The target is a PPOX class F420-dependent oxidoreductase from Amycolatopsis.

Target sequence: MAKNAPPRRLDDAALSDFLAGHTFGALATVKRDGRPHLSTVLYAWDPETREIRISTTEDRLKVKQLRNNPTASLYVSSADHWSFAVVEGTAELSEVTRTPEGERRLYITLKTDKLYGTALDIA

Starting nanobody, numbered sequentially rather than by an antibody scheme: QVQLQESGGGLVQPGGSLRLSCAASGDISSFEASGWYRQSPGKQRELVATIITEIGPSHVYSVKGRFTISRENAKNAWYLQMNSLKPEDTGVYYCHAIGPDFRQSWGQGTQVTVSS

In silico complex, binder last:
Amino acid sequence: MAKNAPPRRLDDAALSDFLAGHTFGALATVKRDGRPHLSTVLYAWDPETREIRISTTEDRLKVKQLRNNPTASLYVSSADHWSFAVVEGTAELSEVTRTPEGERRLYITLKTDKLYGTALDIA
Amino acid sequence: QVQLQESGGGLVQPGGSLRLSCAASGDISSFEASGWYRQSPGKQRELVATIITEIGPSHVYSVKGRFTISRENAKNAWYLQMNSLKPEDTGVYYCHAIGPDFRQSWGQGTQVTVSS
């Protein structure tokens, strides 16, 4: 059957399941001049707290940008790119810790303000 | 290039348990993620569970409370304990790793069949 129906809006439960079923996303952060910055991240979604967690090193541009402006969005796509979810949120940064290997790491908790997305393969 | 090998698949009745193991050919301590995917007949490969470094384990909703992922860096291995198995859990299970440069490695897959 041809997939020619318009994309369907995903409800909250389907969006949560979608986020839980993926590992990579594109994180949009805000530069000092207001321009969006995009970076690939690994993330975990917690459906109970409705938060995104991202582990990163202290020296990344996304970290500097979030210290200045905590507004961020995470875009998560299916492999065929016809389905997606977006988490719009406000970031909190953990304290920096040192791994046993000596890396300076922290995690970003993105608190969900708005969650939306669509799927094409739902008729 | 790290090689991944799954073991522990098989045939089991509904309600039964299996434990999958992923053995890596080298050191896994630097991996960003260590996880499990599955592919049912006629469907795309889907995430089941993953351990993301410094965040911890994450499981998809359909298996939460039934499956548990764990990782042993000293043994270069991670595991999927699968309890309360259902026919919809049937598929080929692949271990998956993401290195520090986001390169991905895949195992060859192990069959899990849940059938009465």
């Amino acid at each position: 059957m041809a997939k020619n129906a318009p994309p369907r809006r995903l409800d909250d439960a389907a969006l949560s399941d979608f986020l839980a079923g993926h590992t990579f996303g594109a994180l949009a952060t805000v530069k000092r001049d207001g321009r969006p910055h995009l970076s690939t991240v690994l993330y975990a979604w917690d459906p109970e707290t409705r938060e995104i967690r991202i582990s990163t090193t202290e020296d990344r541009l996304k970290v500097k940008q979030l210290r200045n402006n905590p507004t961020a969005s995470l875009y998560v796509s299916s492999a065929d790119h016809w389905s997606f979810a977006v988490v719009e949120g406000t970031a909190e940064l953990s304290e920096v810790t040192r791994t046993p290997e000596g890396e300076r790491r922290l995690y970003i908790t993105l608190k969900t303000d708005k969650l939306y997305g669509t799927a094409l393969d739902i008729a | 290039q790290v090689q991944l090998q799954e073991s522990g698949g098989g045939l089991v009745q509904p309600g039964g348990s299996l434990r999958l193991s992923c053995a890596a050919s080298g050191d896994i301590s630097s991996f960003e993620a260590s996880g499990w995917y599955r592919q049912s007949p006629g469907k795309q490969r889907e995430l089941v569970a993953t351990i993301i470094t410094e965040i911890g384990p994450s499981h998809v909703y359909s298996v939460k409370g039934r499956f548990t992922i764990s990782r042993e860096n000293a043994k270069n291995a991670w595991y999927l304990q699968m309890n309360s198995l259902k026919p919809e859990d049937t598929g080929v299970y692949y271990c998956h790793a993401i290195g520090p440069d986001f390169r991905q490695s895949w195992g060859q897959g192990t069959q899990v069949t849940v059938s009465s």

Every structure and outcome below reflects how a prediction model sees the interface, and none comes from a lab measurement.

Problem: What does S58I, which replaces a small polar side chain in the binder's CDR2 with a hydrophobic one, do to the starting design?

Solution: Predicted binding is essentially unchanged. The serine only grazes target W45, while the isoleucine rests against target A44. Elsewhere, binder V60 picks up target G21 and binder E32 loses its packing with target L42, so gains and losses may cancel. The starting design remains the parent, the best design so far and the one on which the next mutation is made.

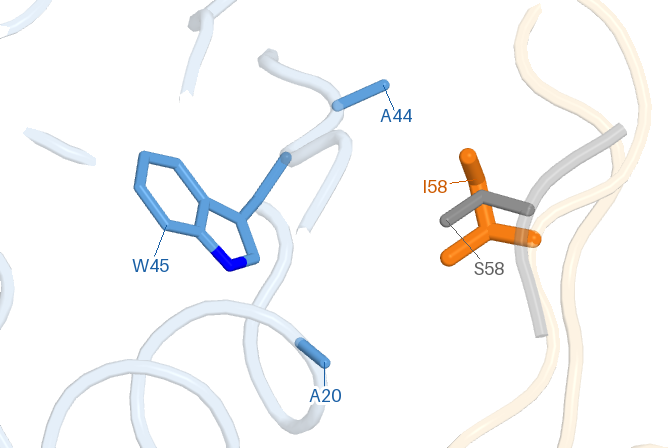
S58I beside target A20, A44 and W45, with the old side chain in gray, the new one in orange and target residues in blue. In every panel, a dashed line is a polar contact in that particular model; the text counts only contacts that most of the models share.

Problem: Does it matter if I98V trims a single carbon from the binder's CDR3?

Solution: Yes, predicted affinity increases sharply. Valine touches the same hydrophobic pair as isoleucine, target F24 and L42, but the surroundings change. Binder A33, V60 and F102 gain contacts with target L42, G21 and V41 respectively, while binder I55 gives up target A44. The smaller side chain may let its neighbors settle closer to the surface. I98V is carried forward.

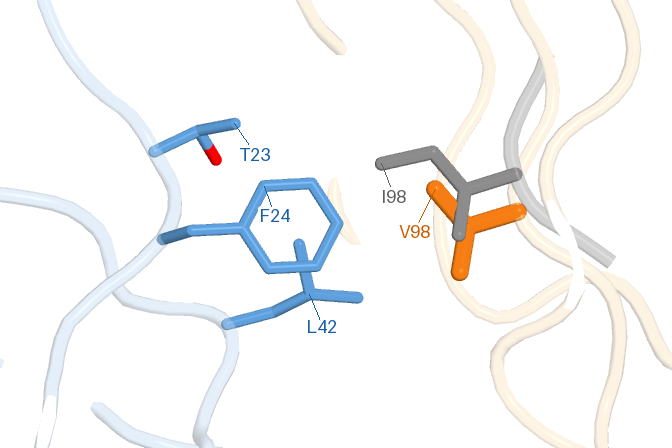
I98V with target T23, F24 and L42.

Problem: How does a long, flexible side chain fare at the same position, in V98M?

Solution: This variant ranks far worse than the parent. Valine sits against target F24 and L42, but with methionine the model cannot place the binder confidently. Being hydrophobic is apparently not enough here, and the extra length may be hard to accommodate.

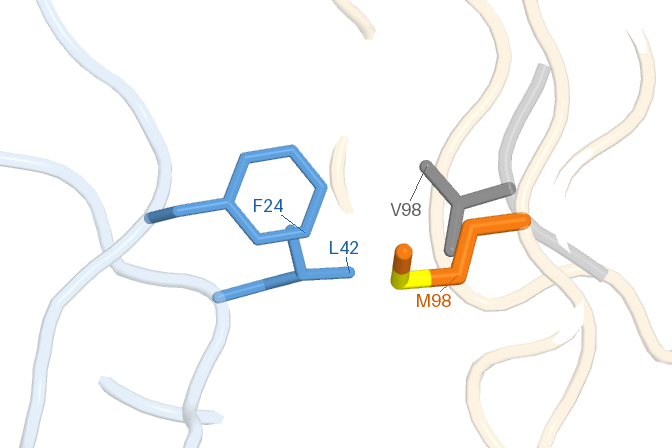
V98M with target F24 and L42.

Problem: What happens when S29Y puts an aromatic ring into the binder's CDR1?

Solution: The ranking stays about the same. Serine makes only glancing contact with target E101, and tyrosine finds no consistent partner. A larger side chain probably offers little when it has nothing to lean on, and the parent keeps S29.

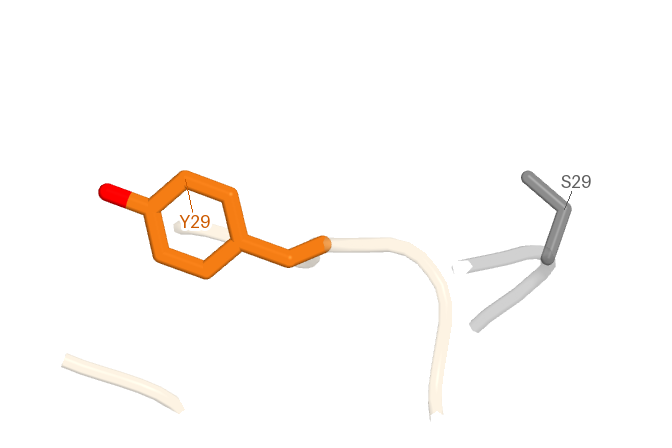
S29Y, with the old binder laid onto the new pose and no target residue near enough to draw.

Problem: What is the effect of T50A, which strips a hydroxyl and a methyl group from a binder CDR2 residue?

Solution: Predicted binding is greatly reduced. Both threonine and alanine merely brush target T23. Binder L47 and I52 now meet that residue and binder I55 regains target A44, while binder V60 loses target G21. These contacts do not explain so large a drop, though threonine might support the shape of the binder itself. T50 stays.

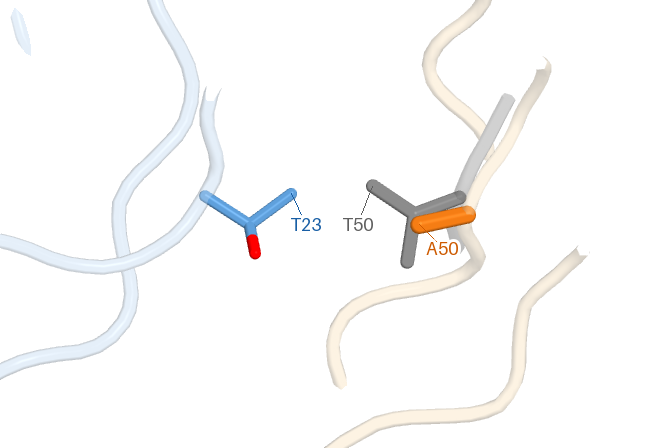
T50A next to target T23.

Problem: Does a positive charge in the binder's CDR1, from S29R, make a difference?

Solution: Predicted affinity hardly moves. Arginine could in principle pair with target E101, but it only skims that residue, just as serine does, and no salt bridge appears. The mutation is not kept.

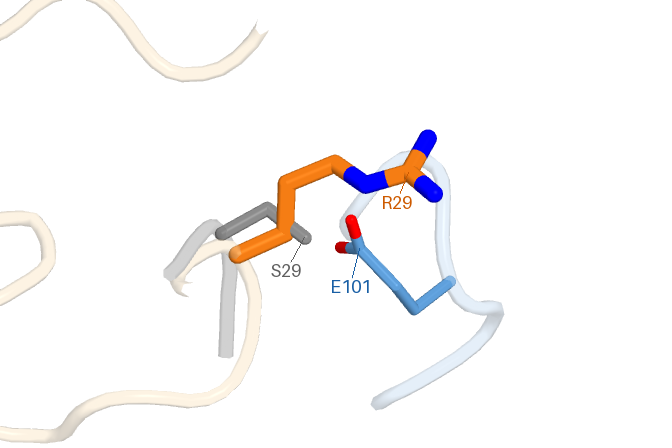
S29R near target E101.

Problem: What does S58I do in CDR2 now that the parent carries I98V?

Solution: This time the variant ranks far better. Serine has no stable target contact in this parent, whereas isoleucine lies against target A44. Binder Q44 also gains a hydrogen bond to the backbone of target D80, and binder E54 reaches target T99, although binder I52 leaves target Y43.

The two backgrounds in which S58I has been tried differ only at binder position 98, so its value depends on that residue. Perhaps valine seats the binder in a way that makes a hydrophobic contact here pay off. The parent is now I98V + S58I.

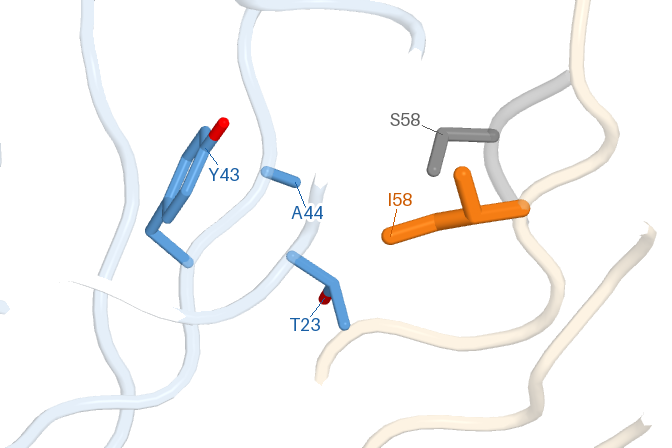
S58I with target T23, Y43 and A44.

Problem: Is the binder's CDR2 sensitive to I52L, which moves a side-chain branch without changing size?

Solution: Predicted binding is about the same. Leucine keeps isoleucine's contact with target L42 and adds target Y43. Binder T53 gains a backbone hydrogen bond to target S55 and contact with target R105, but binder A33 comes off target L42. New contacts need not add up to a better design, and the parent keeps I52.

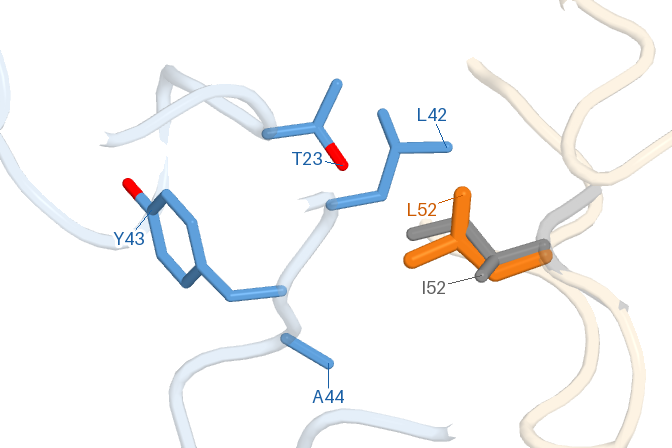
I52L among target T23, L42, Y43 and A44.

Problem: What follows when I55Q swaps a hydrophobic side chain in the binder's CDR2 for a polar amide?

Solution: Predicted affinity decreases steeply. Isoleucine lies along a target strand, touching R53, I54 and S55, while the glutamine variant has no reliable modelled placement. Although two of those target residues are polar, their carbon atoms probably offer a surface that suits a nonpolar partner.

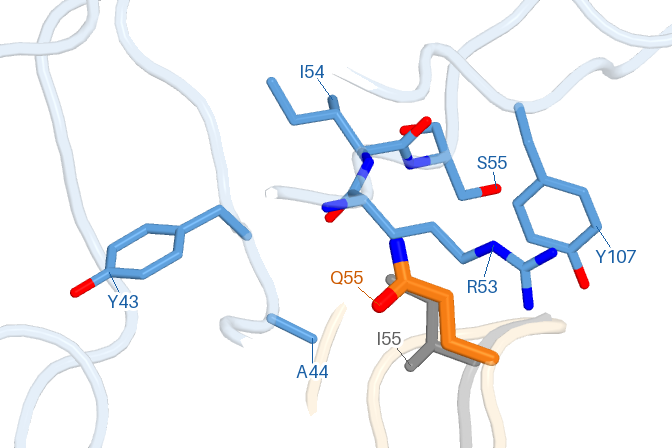
I55Q with target R53, I54, S55 and nearby residues.

Problem: How does the binder respond to V98D, a negative charge in CDR3?

Solution: The mutation is expected to hurt badly. Valine's contacts with target F24 and L42 give way to a complex too uncertain to interpret. A likely reason is that a carboxylate would have to shed water to sit against these hydrophobic residues, which offer no charge in return.

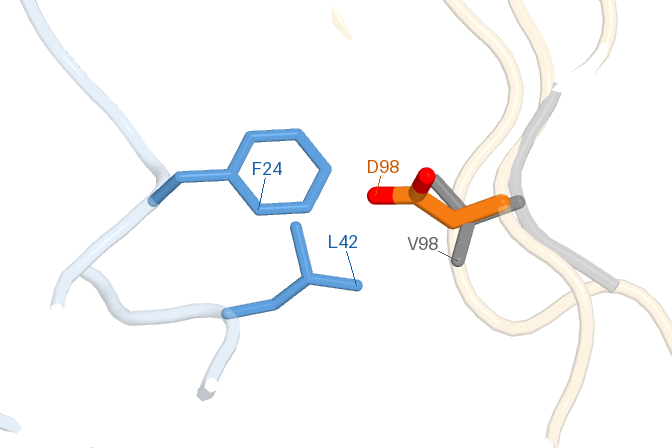
V98D laid onto the earlier design's pose, with target F24 and L42.

Problem: Where does I58Y, a larger aromatic side chain in the binder's CDR2, leave the design?

Solution: It ranks worse than the parent. Tyrosine retains the contact with target A44, touches target A20 and hydrogen bonds to the A20 backbone. Binder T53 also gains a backbone hydrogen bond to target S55, but binder I52 loses target L42. The ring may nudge the loop away from that hydrophobic residue, at a cost the new bonds do not repay. I58 stays.

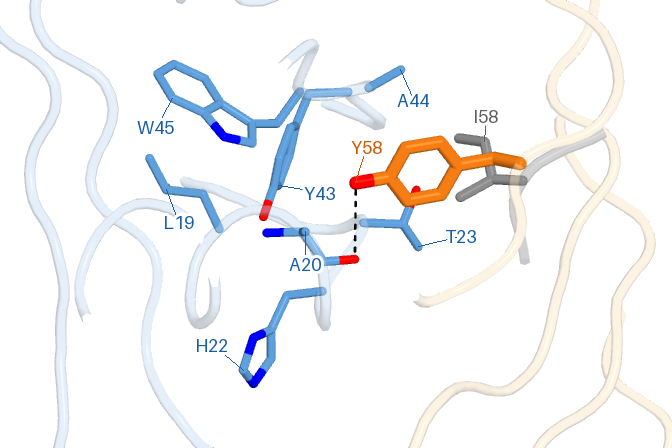
I58Y with target A20, A44 and their neighbors.

Problem: What about V98L, which makes the binder's CDR3 residue one carbon larger and keeps it hydrophobic?

Solution: Predicted binding is much reduced. The model no longer settles on a convincing arrangement, so there are no trustworthy contacts to compare with valine's on target F24 and L42. With isoleucine, methionine and aspartate also well behind valine, the site seems to need a small nonpolar side chain. Branching next to the backbone may matter too, since isoleucine shares that feature and does give a defined interface.

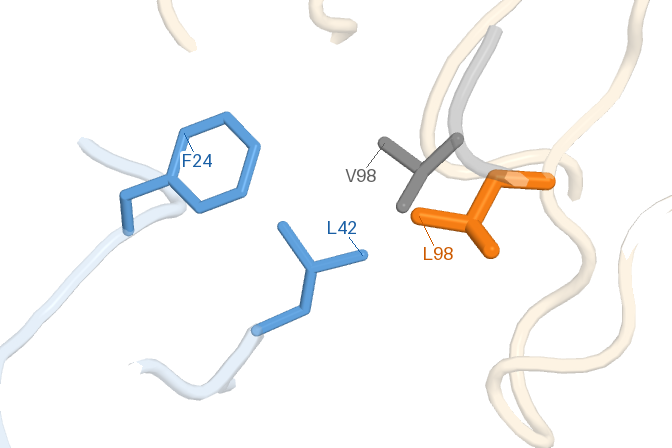
V98L with target F24 and L42.

Problem: What changes when F102L exchanges an aromatic ring in the binder's CDR3 for a smaller aliphatic group?

Solution: Predicted affinity decreases. Phenylalanine spans target T40, V41 and L42, but leucine reaches only T40. Binder A33 also loses target L42, and binder E54 loses target T99. The broad ring appears to cover this strand better, so F102 is retained.

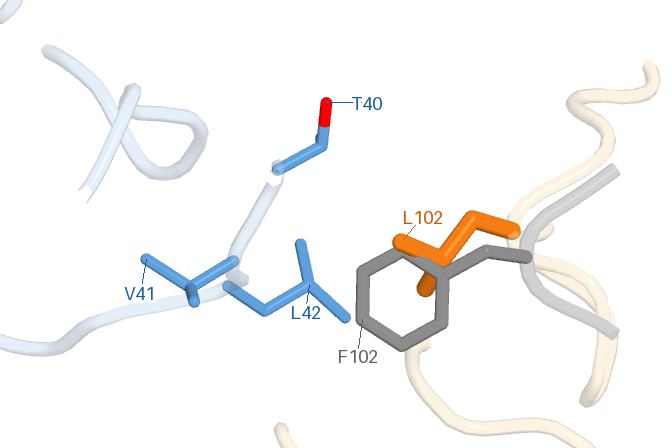
F102L along target T40, V41 and L42.

Problem: How does A33P, a proline in the binder's CDR1, compare with the parent?

Solution: It ranks far worse. Alanine nestles against target L42, whereas the proline variant cannot be positioned with confidence. Proline restricts the backbone, removes an amide hydrogen and adds bulk, and any of these could disturb a close fit.

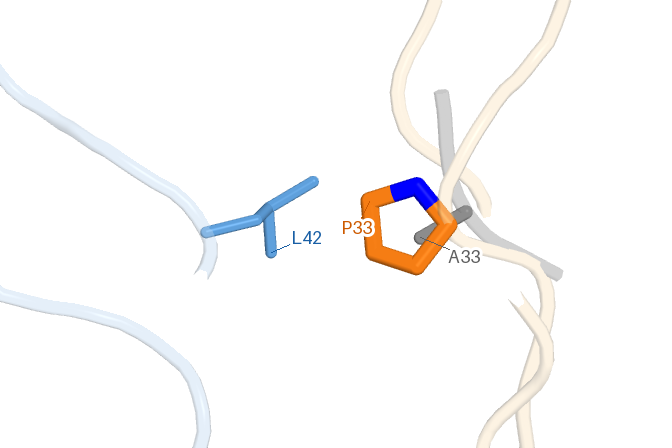
A33P laid onto the earlier design's pose, with target L42.

Problem: Does S29N, a neutral amide in the binder's CDR1, shift the prediction?

Solution: Predicted binding is effectively unchanged. Asparagine, like serine, scarcely meets target E101, and binder V60 loses its contact with target G21 at no evident cost. Tyrosine, arginine and asparagine all perform much like serine, suggesting that position 29 lies outside the working interface. The parent stays as it is.

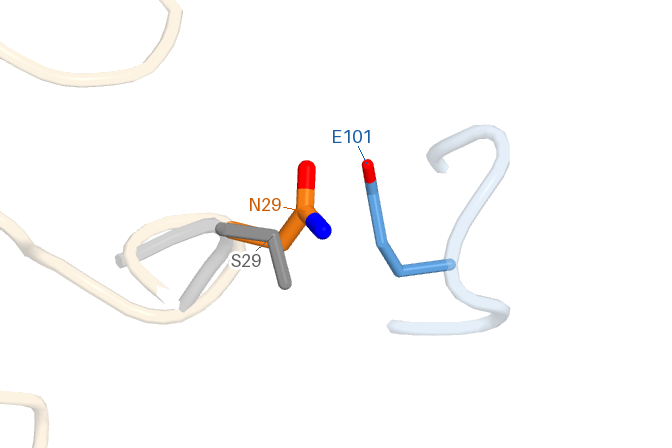
N29 from the S29N mutation, near target E101.

Problem: What comes of E32M, which trades a negative charge in the binder's CDR1 for a nonpolar chain of similar length?

Solution: There is a large decrease in predicted affinity. Glutamate forms a salt bridge with target R105, and methionine instead touches target L42. Binder A33 loses its own contact with L42, binder Q44 its hydrogen bond to target D80, and binder E54 its contact with target T99. The missing charge pair is a plausible cause, though the wider rearrangement may contribute.

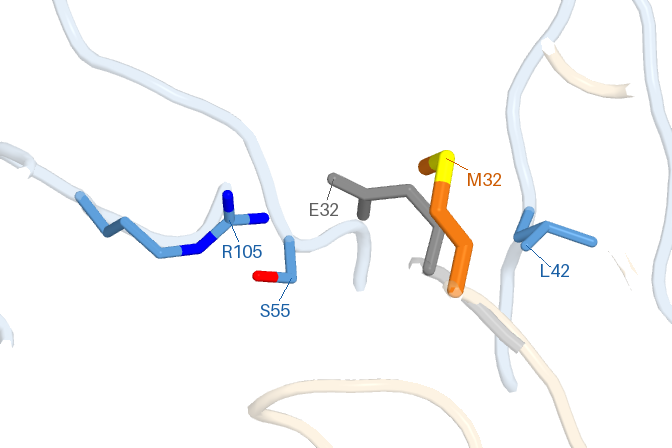
E32M with target L42, S55 and R105.

Problem: What does a long, positively charged side chain do in the binder's CDR1, in A33K?

Solution: It is expected to hurt a great deal. Alanine presents just a methyl group to target L42, and with lysine the binding geometry becomes uncertain. Together with the proline result, this suggests a tight spot with little room for more than alanine, although lysine's charge may add to the penalty.

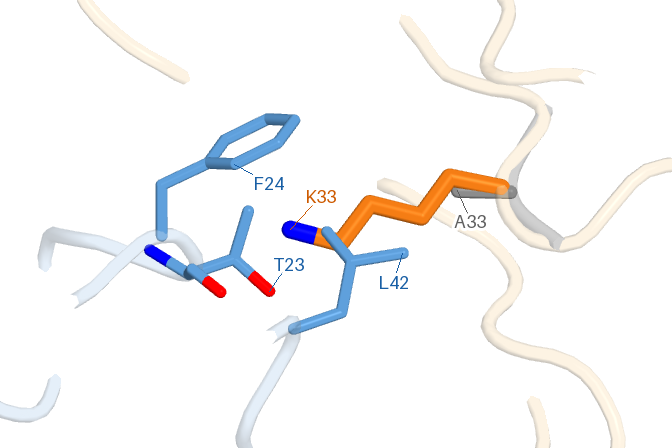
A33K laid onto the earlier design's pose, with target T23, F24 and L42.

Problem: How does lysine fare in the binder's CDR2, in T53K?

Solution: Predicted binding is improved. Threonine has only faint contact with target S55 and R105, while lysine forms salt bridges with target E101 and E103. It also lies against target R105, bringing like charges close, but the attraction to the glutamates seems to outweigh that repulsion. T53K joins I98V + S58I in the parent.

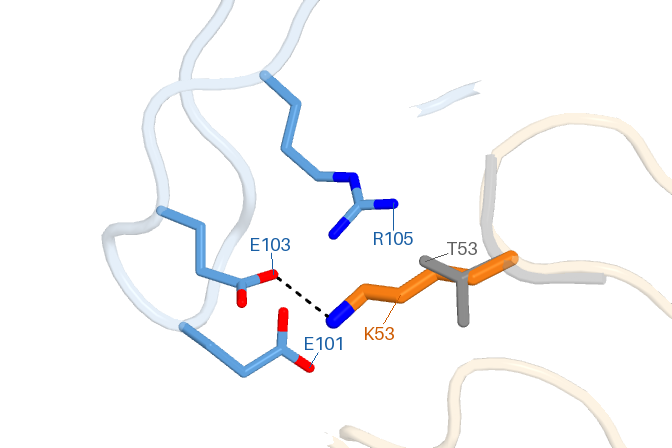
T53K with target E101, E103 and R105.

Problem: What is the result of I55E, which places a negative charge in the binder's CDR2?

Solution: The variant ranks far worse. Glutamate still touches target R53 and reaches target Y107, but it lacks isoleucine's contacts with target I54 and S55 and makes no salt bridge of its own. Binder E54 gains packing and a salt bridge with target R105, while binder H96 loses target F24. As with glutamine, a polar group seems a poor substitute for hydrophobic contact along this strand, and I55 stays.

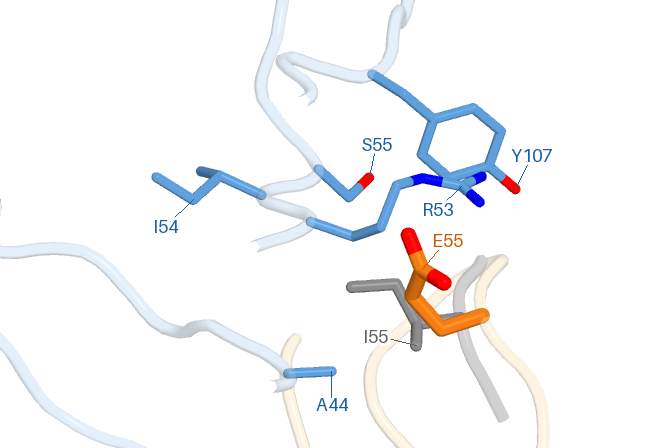
I55E with target A44, R53, I54, S55 and Y107.

The best design overall is T53K + S58I + I98V, which ranks far better than the start and has a confidently predicted interface.

Final sequence: QVQLQESGGGLVQPGGSLRLSCAASGDISSFEASGWYRQSPGKQRELVATIIKEIGPIHVYSVKGRFTISRENAKNAWYLQMNSLKPEDTGVYYCHAVGPDFRQSWGQGTQVTVSS

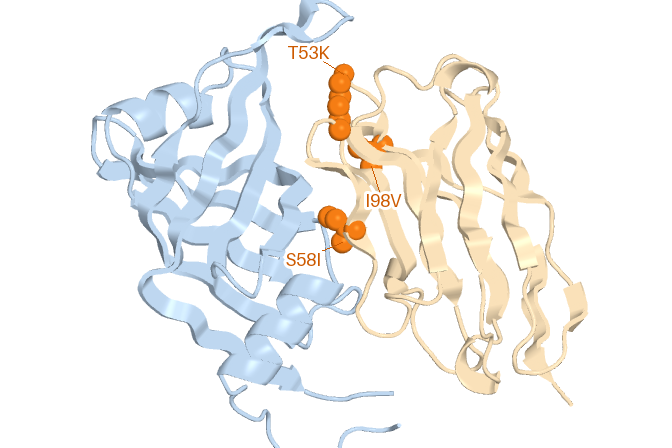
The whole final complex, with the target in pale blue, the binder in pale orange and the side chains changed by T53K + S58I + I98V as orange spheres.

For this target, the predictions favor a closely fitted hydrophobic center around its F24 and L42. On the binder, that means valine at 98, a small alanine at 33 and a phenylalanine at 102 that covers target T40 through L42, with either isoleucine or leucine at 52. Binder CDR2 extends the nonpolar surface with I55 along target R53 to S55 and I58 against target A44, the latter expected to help once V98 is in place.

Charge is favored where the target offers a matching partner: binder E32 for target R105, and binder K53 for target E101 and E103. Binder T50 is worth keeping even though its contacts do not show why, while position 29 is indifferent to the substitutions tried. In the binder, the predictions argue against larger or charged residues at 98, proline or lysine at 33, polar residues at 55, tyrosine at 58, leucine at 102 and giving up the negative charge at 32.